# Designing a nanobody against a bacterial nucleotidyl transferase

The target is a nucleotidyl transferase domain-containing protein from Pseudomonadota, and the sequence used here may be just one domain of it.

Target sequence: MKVKTALILCAGLGKRLNPLTLEKPKPLLELNNTTLLENTINLIKKLGIKKIFLNTFHLKDQISDYLKKKKFDISIDIISDGHEILDTGGGIRNMINNSKEKDFLIFNPDTIWDSNYLKSIKQMNEFFENNNIKNILLVVNKKLSFDKKLKGDFNLKKNLLSRNTENEYIYTGCQIFSKDLLNNNQKKIFSVTEIWNELIAKNSLFGFDSSSKFYHLTDLEIYNKLLKDY

The site of interest combines helices and loops. It takes in Leu13, Lys15 and the run from Asn18 to Glu23, a second run from Phe57 to Gln62, and Gly82, His83 and Asn224.

The binder is a nanobody of 119 residues, with three variable loops (CDR1, CDR2 and CDR3) on a supporting framework. Residues are numbered sequentially along each chain, not by an antibody scheme.

Starting nanobody: QVKLEESGGGLVQAGRSLRLSCAASEHLSSFLQMGWFRQAPGKERESVAVIDIDDGDTSYADSVKGRFTISRDNAKKTLYLQMNSLKPEDTAVYYCAAVPRRKPGRLSWGQGTQVTVSS

Modelled complex:
């Protein structure tokens, strides 16, 4: 893969898992004795990526302490979002500003990443490289979601994403993102969805169907079900 | 730094009610979230209730849903926990906690107040 650097989004408040996440950052929640963050890091390592940036805000000292103790065999730089909530787009820009790379693989750790995603992410990257595109989102049909309450984010036709009144595909939390997508957005605080909306309007938001069972740690109810069933 | 002081604990019979207070040294708008935790002897500390300061959204542990209510009074800089229909398993030291808006790296904690529920 030509992409050499991954970003992990660890700055969220995790409010839908409250009261649990008041004391513990969501990426450090565990399933089967493994944190969501470790699952994400392990998948990134299996992709052959050697460099990770992750951002922090909520309970950031716990994340840094965890990484010091675990000593993962991969380069990880912690980028603080500072004193304000930057949102997803602001966090991505802040991390990218610390790199000379052009293209990044981005992960939301809220998805329970496993080896079933390895093939899909590699194929998505091949599509990205072969078509010389600047973005692509890994999506999954909502029928494959463990959480049946999740509504679709997009529809997918020939690797192009759009929105209608009824949407069949969920964004998995994994995307390839070119720093060039930031050229026309100078905001410090913004959602990455602003960039996606611009790309949809230009008929240029790309998607790749993962076809994998999708487990997302949505809220406390789902977490309790996963603790019993996963 | 931020100071949080709990009060209102004590000995109470099962089935009765108690209200805990947490006085903050700063305006509550200086926090992102505030909450109540409890620790029974020999057990790990557990989260009980959380309130988001900006939108007022509340969340509760399953063990206390329908019995406990978190609330606040911004003018008094005070967080409350109303505990109704108390059970012996609610016996614990109760702690107030808050996430500072400008330094969200870790929680600020109170020193705790004992609640003992006799049956």
């Amino acid at each position: 893969m030509k992409v050499k650097t991954a970003l992990i989004l660890c700055a969220g408040l995790g409010k839908r898992l409250n009261p649990l996440t008041l004391e513990k950052p969501k990426p450090l929640l565990e399933l089967n004795n493994t944190t969501l963050l470790e699952n994400t890091i392990n998948l990134i390592k299996k992709l052959g990526i050697k460099k990770i940036f992750l951002n922090t805000f909520h309970l950031k000292d716990q994340i840094s302490d965890y990484l010091k103790k675990k000593k993962f065999d991969i380069s990880i730089d912690i980028i603080s979002d500072g004193h304000e909530i930057l949102d997803t787009g602001g966090g991505i820009r802040n991390m990218i500003n610390n790199s000379k790379e052009k293209d990044f693989l981005i992960f939301n750790p809220d998805t329970i990443w496993d080896s079933n995603y390895l093939k899909s992410i590699k194929q998505m990257n091949e599509f990205f490289e072969n078509n010389n595109i600047k973005n692509i989102l890994l999506v999954v049909n909502k029928k494959l979601s463990f959480d049946k309450k999740l509504k679709g984010d997009f529809n997918l036709k020939k690797n192009l994403l759009s929105r209608n009144t009824e949407n069949e595909y969920i964004y998995t939390g994994c995307q390839i993102f070119s720093k060039d997508l930031l050229n026309n957005n100078q905001k410090k605080i913004f959602s990455v969805t602003e960039i996606w909306n611009e790309l949809i309007a230009k008929n240029s938001l790309f998607g790749f169907d993962s076809s994998s069972k999708f487990y997302h740690l949505t809220d406390l109810e789902i977490y309790n079900k996963l603790l019993k069933d996963y | 730094q931020v100071k949080l002081e709990e009060s209102g604990g004590g000995l109470v019979q099962a089935g009765r009610s108690l209200r805990l207070s947490c006085a903050a040294s700063e305006h509550l708008s200086s926090f992102l979230q505030m909450g109540w935790f409890r620790q029974a002897p020999g057990k790990e500390r557990e989260s009980v209730a959380v309130i988001d300061i900006d939108d007022g959204d509340t969340s509760y542990a399953d063990s206390v849903k329908g019995r406990f209510t978190i609330s606040r009074d911004n003018a008094k800089k005070t967080l409350y926990l109303q505990m109704n229909s108390l059970k012996p398993e609610d016996t614990a030291v109760y702690y107030c906690a808050a996430v500072p808006r400008r330094k969200p790296g870790r929680l600020s904690w109170g020193q705790g107040t004992q609640v003992t529920v006799s049956s």

All structures and outcomes here are computed from models of the complex and its interface, not measured. Each variant is compared with the parent sequence, meaning the best design so far. At first this is the starting nanobody, which has no reliably predicted position on the target.

## Variant 1: D52E

Swapping Asp52 in the nanobody's CDR2 for glutamate gives a poorer predicted binder. The swap keeps the negative charge and adds one methylene group of reach. Neither version docks convincingly, so there are no trustworthy contacts to explain the difference. The parent sequence stays as it is.

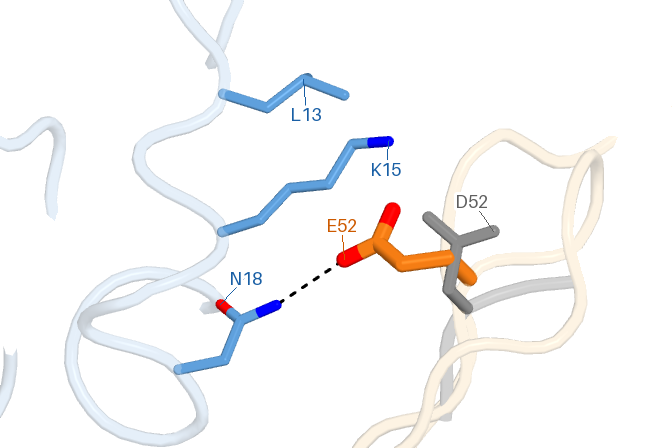
D52E near target Leu13, Lys15 and Asn18, with the old side chain in gray, the new one in orange and target residues in blue. The close-ups each come from a single predicted structure, whose polar contacts are dashed; the text follows the consensus of the predictions, so the two can differ.

## Variant 2: P104H and L107F

With two CDR3 swaps, P104H and L107F, predicted affinity decreases. Both introduce aromatic rings, and the first also frees the backbone from proline's constraint. The binding position remains uncertain, and because the swaps come together, neither can be blamed alone. Both are dropped.

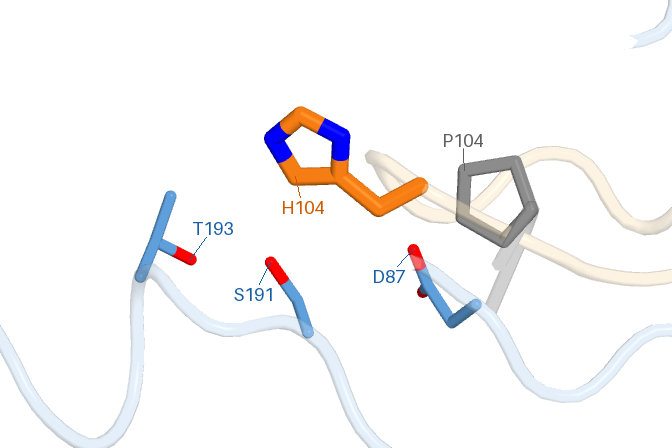
P104H near target Asp87, Ser191 and Thr193, with the old binder overlaid on the new pose.

## Variant 3: R106Y

R106Y, also in CDR3, is predicted to destabilize the complex. A flexible, positively charged side chain becomes a neutral aromatic one. Losing the charge may matter, but without a dependable model of the complex this is a guess. Arg106 stays.

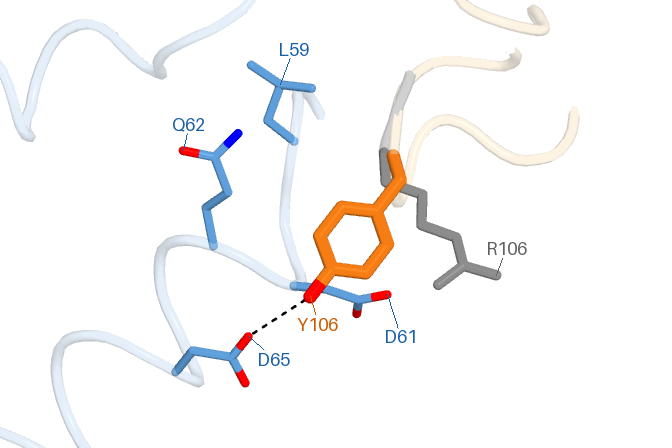
R106Y near target Leu59, Asp61, Gln62 and Asp65.

## Variant 4: P104Q

The single CDR3 swap P104Q lowers predicted affinity. Glutamine offers a backbone NH and a polar side chain, both of which proline lacks, yet the nanobody still finds no clear placement. Simply removing the proline is evidently not enough, and the swap is discarded.

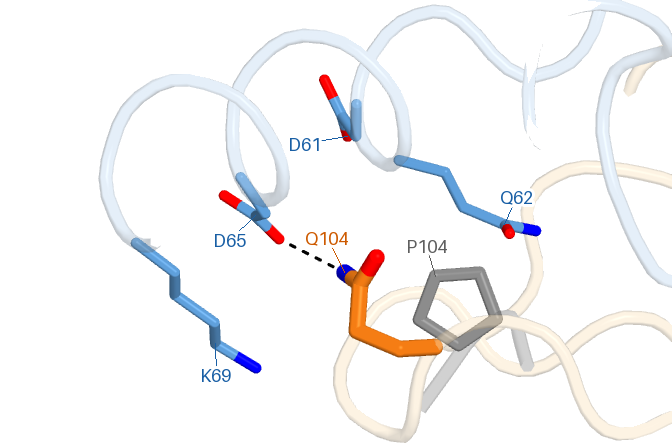
P104Q near target Asp61, Gln62, Asp65 and Lys69, with the old binder superimposed on the new pose.

## Variant 5: Q33M

In CDR1, Q33M makes a poorer predicted binder. Methionine is close to glutamine in size but trades the hydrogen-bonding amide for a nonpolar thioether. The docking is too uncertain to show why this hurts, and the parent sequence keeps Gln33.

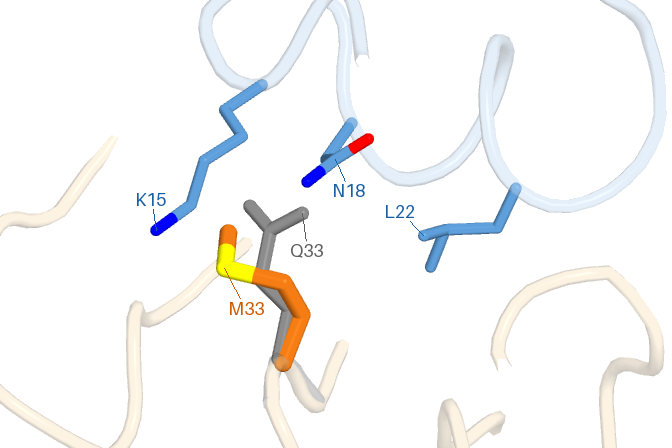
Q33M near target Lys15, Asn18 and Leu22.

## Variant 6: Q33E

Predicted affinity is lower with Q33E at the same position. Glutamate preserves the shape of glutamine while adding a negative charge. Once more there is no reliable complex to interpret, so the starting nanobody remains the parent sequence.

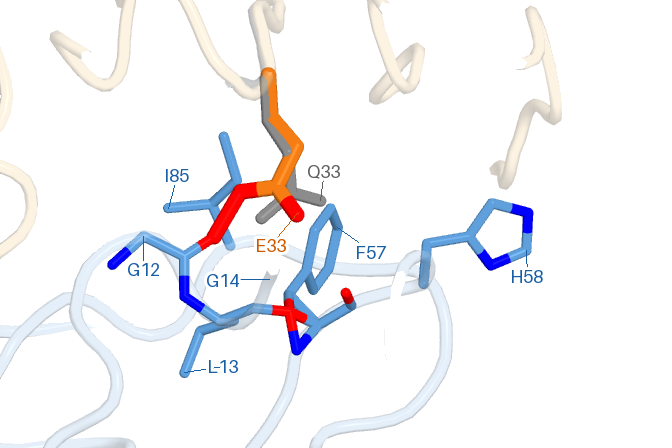
Q33E near target Gly12, Leu13, Gly14, Phe57, His58 and Ile85.

## Variant 7: L32I and P104T

Together, L32I in CDR1 and P104T in CDR3 are predicted to stabilize the complex. The nanobody now adopts a well-defined position. Its Ile32 rests against target Leu13 and Phe57, a natural match of nonpolar surfaces. Its Thr104 also lies against Phe57, hydrogen-bonds to that residue's backbone, and forms a backbone-to-backbone hydrogen bond with target Leu59.

Threonine pairs a methyl group for packing with a hydroxyl for hydrogen bonding on a short, branched side chain. That compact combination may suit the spot better than glutamine or histidine. However, neither swap is tested alone, so the credit belongs to the pair. Both enter the parent sequence.

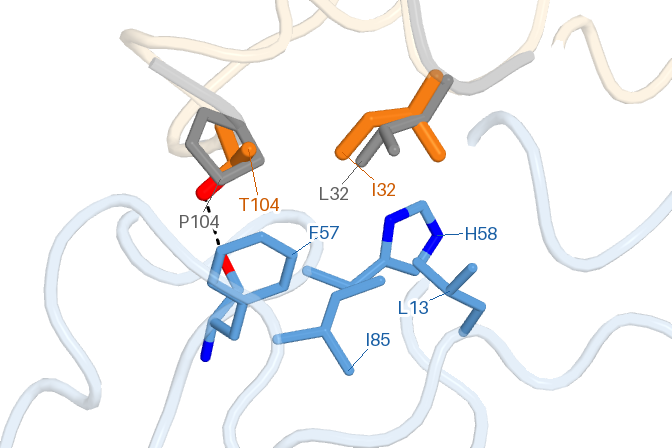
L32I and P104T with target Leu13, Phe57, His58 and Ile85.

## Variant 8: D52H

Predicted affinity falls sharply with D52H in CDR2. In the parent sequence, Asp52 lies against target Lys15 and forms a salt bridge with it. With histidine there, the nanobody no longer has a dependable binding position at all. A bulky, largely neutral ring is probably a poor substitute for a carboxylate beside this lysine. Asp52 is retained.

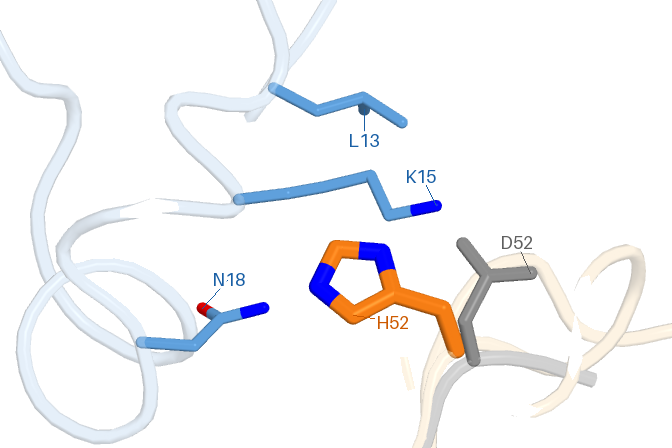
D52H near target Leu13, Lys15 and Asn18, with the variant overlaid on the earlier design's pose.

## Variant 9: V99L

V99L, in CDR3, yields a better predicted binder. Val99 only grazes target Leu22 and His58. Leucine, one carbon larger, keeps those light contacts and also brushes target Leu13 and Leu59. None of this is close packing, but the longer side chain plausibly fills more of a space lined largely by leucines. Leu99 is carried forward.

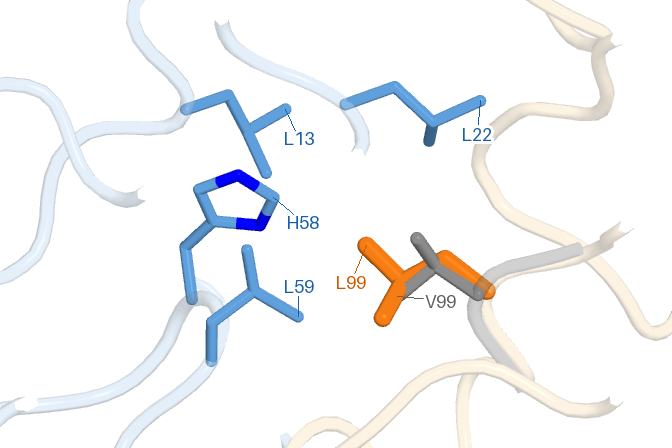
V99L with target Leu13, Leu22, His58 and Leu59.

## Variant 10: Q33R

With Q33R in CDR1, predicted affinity increases. Gln33 makes only glancing contact with target Lys15, Asn18 and Leu22. Arg33 hydrogen-bonds to the backbones of target Leu13 and Thr21, as well as to Asn18 and His58, and it packs against Leu22. Arginine's long stem and multiple hydrogen-bond donors seem well suited to reaching these groups. Methionine and glutamate have no such side-chain donors, although they were tried in a different parent sequence.

Other contacts shift too. Nanobody Asp52 gains a hydrogen bond to target Asn18, and nanobody Asp57 gains a salt bridge to Lys15. Meanwhile, target Glu23 loses its salt bridge with nanobody Arg45 and its packing with Leu107 and Trp109. The gains apparently outweigh these losses, and Arg33 joins the parent sequence.

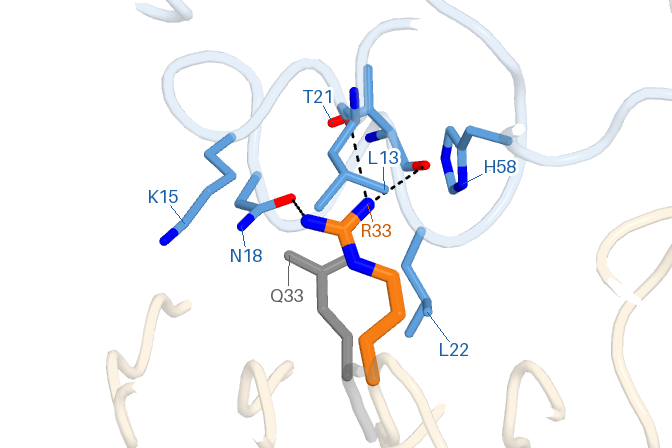
Q33R with target Leu13, Lys15, Asn18, Thr21, Leu22 and His58.

## Variant 11: S59N

The CDR2 swap S59N is predicted to destabilize the complex severely. Nanobody Ser59 sits against target Asn18, and asparagine keeps that contact while adding a hydrogen bond to the same residue. The contacts therefore do not explain the result. The larger amide may be awkward to accommodate, and an extra hydrogen bond is no guarantee of a better design. Ser59 stays.

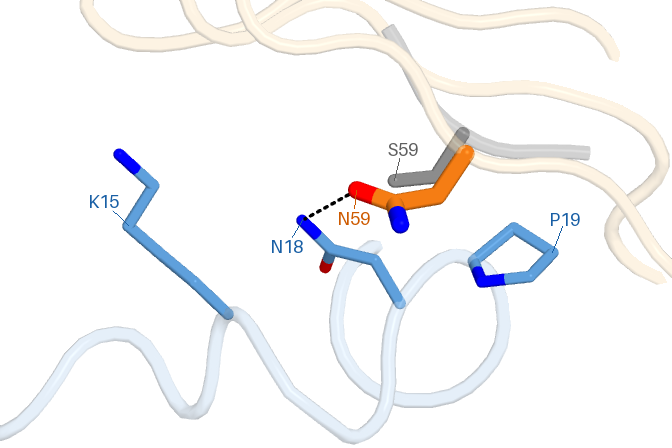
S59N with target Lys15, Asn18 and Pro19.

## Variant 12: I53G

A poorer predicted binder results from I53G in CDR2. Neither isoleucine nor glycine makes consistent contact with the target here. Nearby, however, nanobody Asp52 loses its hydrogen bond to target Asn18, and Asp57 loses its salt bridge to Lys15. Glycine makes a backbone more flexible, so Ile53 may help hold the loop in shape for its neighbors. The swap is not kept.

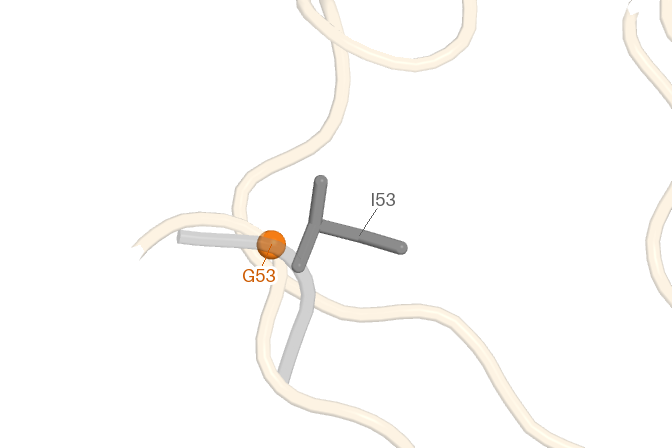
I53G, with no target residue close enough to be drawn.

## Variant 13: R101L

R101L in CDR3 decreases predicted affinity. Arg101 just skims target His83, whereas leucine packs against both His83 and Phe57. Nanobody Leu99 also settles against target His58.

The cost may lie across the interface, at target Lys15, which gains a salt bridge with nanobody Asp54 but loses those with Asp52 and Asp57. Better local packing can evidently come with a less favorable arrangement overall. The parent sequence keeps Arg101.

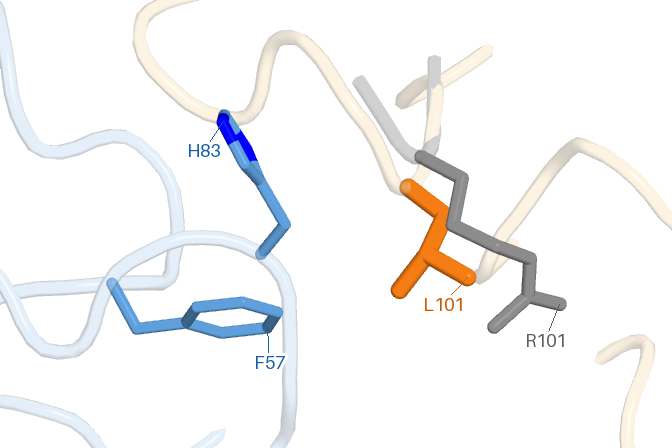
R101L with target Phe57 and His83.

## Variant 14: D52E

When D52E is made in the current parent sequence, predicted affinity is higher. Like Asp52, Glu52 packs against target Lys15 and hydrogen-bonds to Asn18, but it does not keep the salt bridge to Lys15. Nanobody Asp57 loses its bridge to that lysine too, while Arg33 gives up its hydrogen bond to Asn18 and gains packing against target Leu13.

These contacts do not clearly account for the improvement, though the longer side chain may let its neighbors settle more comfortably. The same swap was unfavorable in variant 1, before the nanobody had a defined position, so its value depends on the surrounding sequence. Glu52 is adopted.

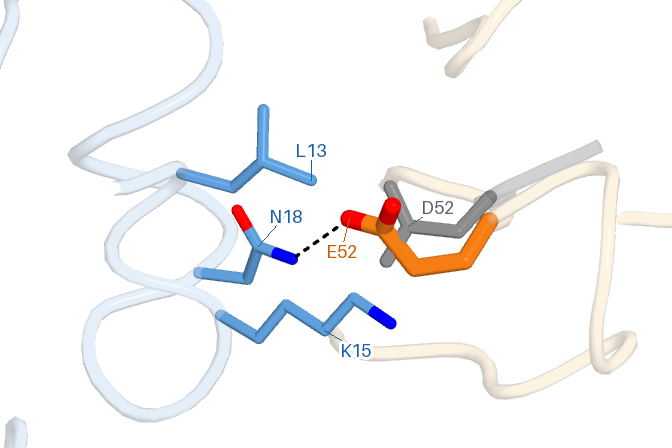
D52E with target Leu13, Lys15 and Asn18.

## Variant 15: V50I

V50I in CDR2 gives a much poorer predicted binder. Valine and isoleucine both pack against target Asn18, Pro19 and Leu22, and nanobody Arg33 even regains its hydrogen bond to Asn18. Nothing in the contacts explains so large a drop. One possibility is that valine already fills the space, leaving no room for another carbon. Val50 stays.

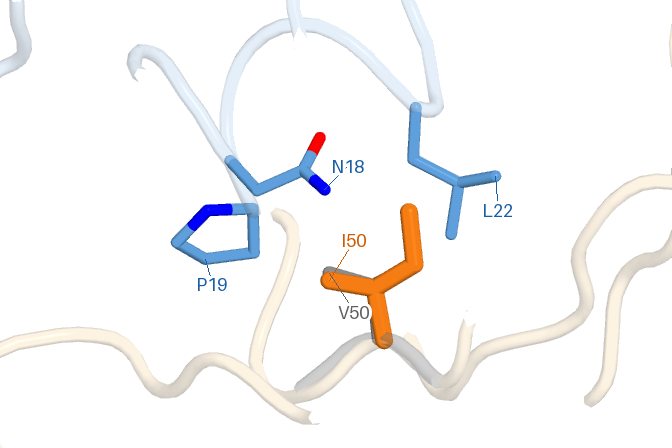
V50I with target Asn18, Pro19 and Leu22.

## What this target wants from a binder

The best design is variant 14, which carries L32I, Q33R, D52E, V99L and P104T. It is a far better predicted binder than the starting nanobody, and its interface is modelled with confidence.

Final nanobody: QVKLEESGGGLVQAGRSLRLSCAASEHLSSFIRMGWFRQAPGKERESVAVIEIDDGDTSYADSVKGRFTISRDNAKKTLYLQMNSLKPEDTAVYYCAALPRRKTGRLSWGQGTQVTVSS

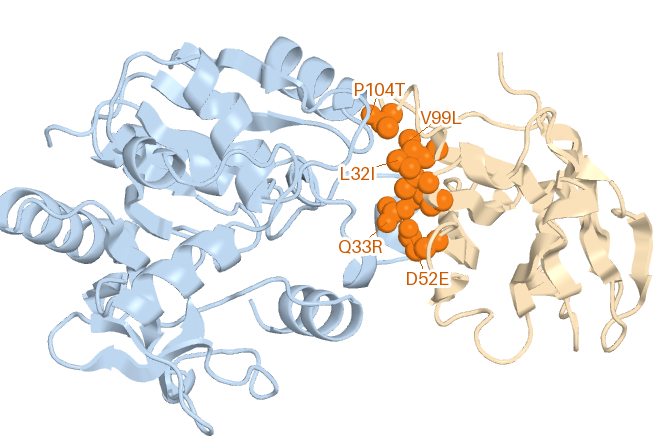
The final complex, with the target in pale blue, the binder in pale orange and side chains that differ from the start as orange spheres.

The predictions favor nonpolar side chains of the right size over the target's hydrophobic patches. Nanobody Ile32 covers target Leu13 and Phe57, while nanobody Phe37, Val50 and Leu107 gather around target Leu22. Leucine is preferred to valine at nanobody position 99.

They also favor hydrogen bonds to the target's backbone. Nanobody Arg33, a long donor, reaches the backbones of Leu13 and Thr21 and also bonds to His58. In CDR3, the compact Thr104 and its neighbor Gly105 bond along the target backbone from Phe57 to Asp61. Framework Ser47 bonds to the backbone of target Pro19, and the backbone of nanobody Arg102 bonds to target His83.

Complementary charges complete the modelled interface. Target Lys15 faces an acidic CDR2, packing against Glu52 and forming a salt bridge with Asp55, while target Asp61 pairs with nanobody Arg106.

The models argue most strongly against histidine at nanobody position 52 and against the larger Ile50 and Asn59, all beside target Asn18. They also disfavor glycine at position 53 and leucine at position 101. Across these variants, the fit of the whole interface appears to matter more than any single added contact.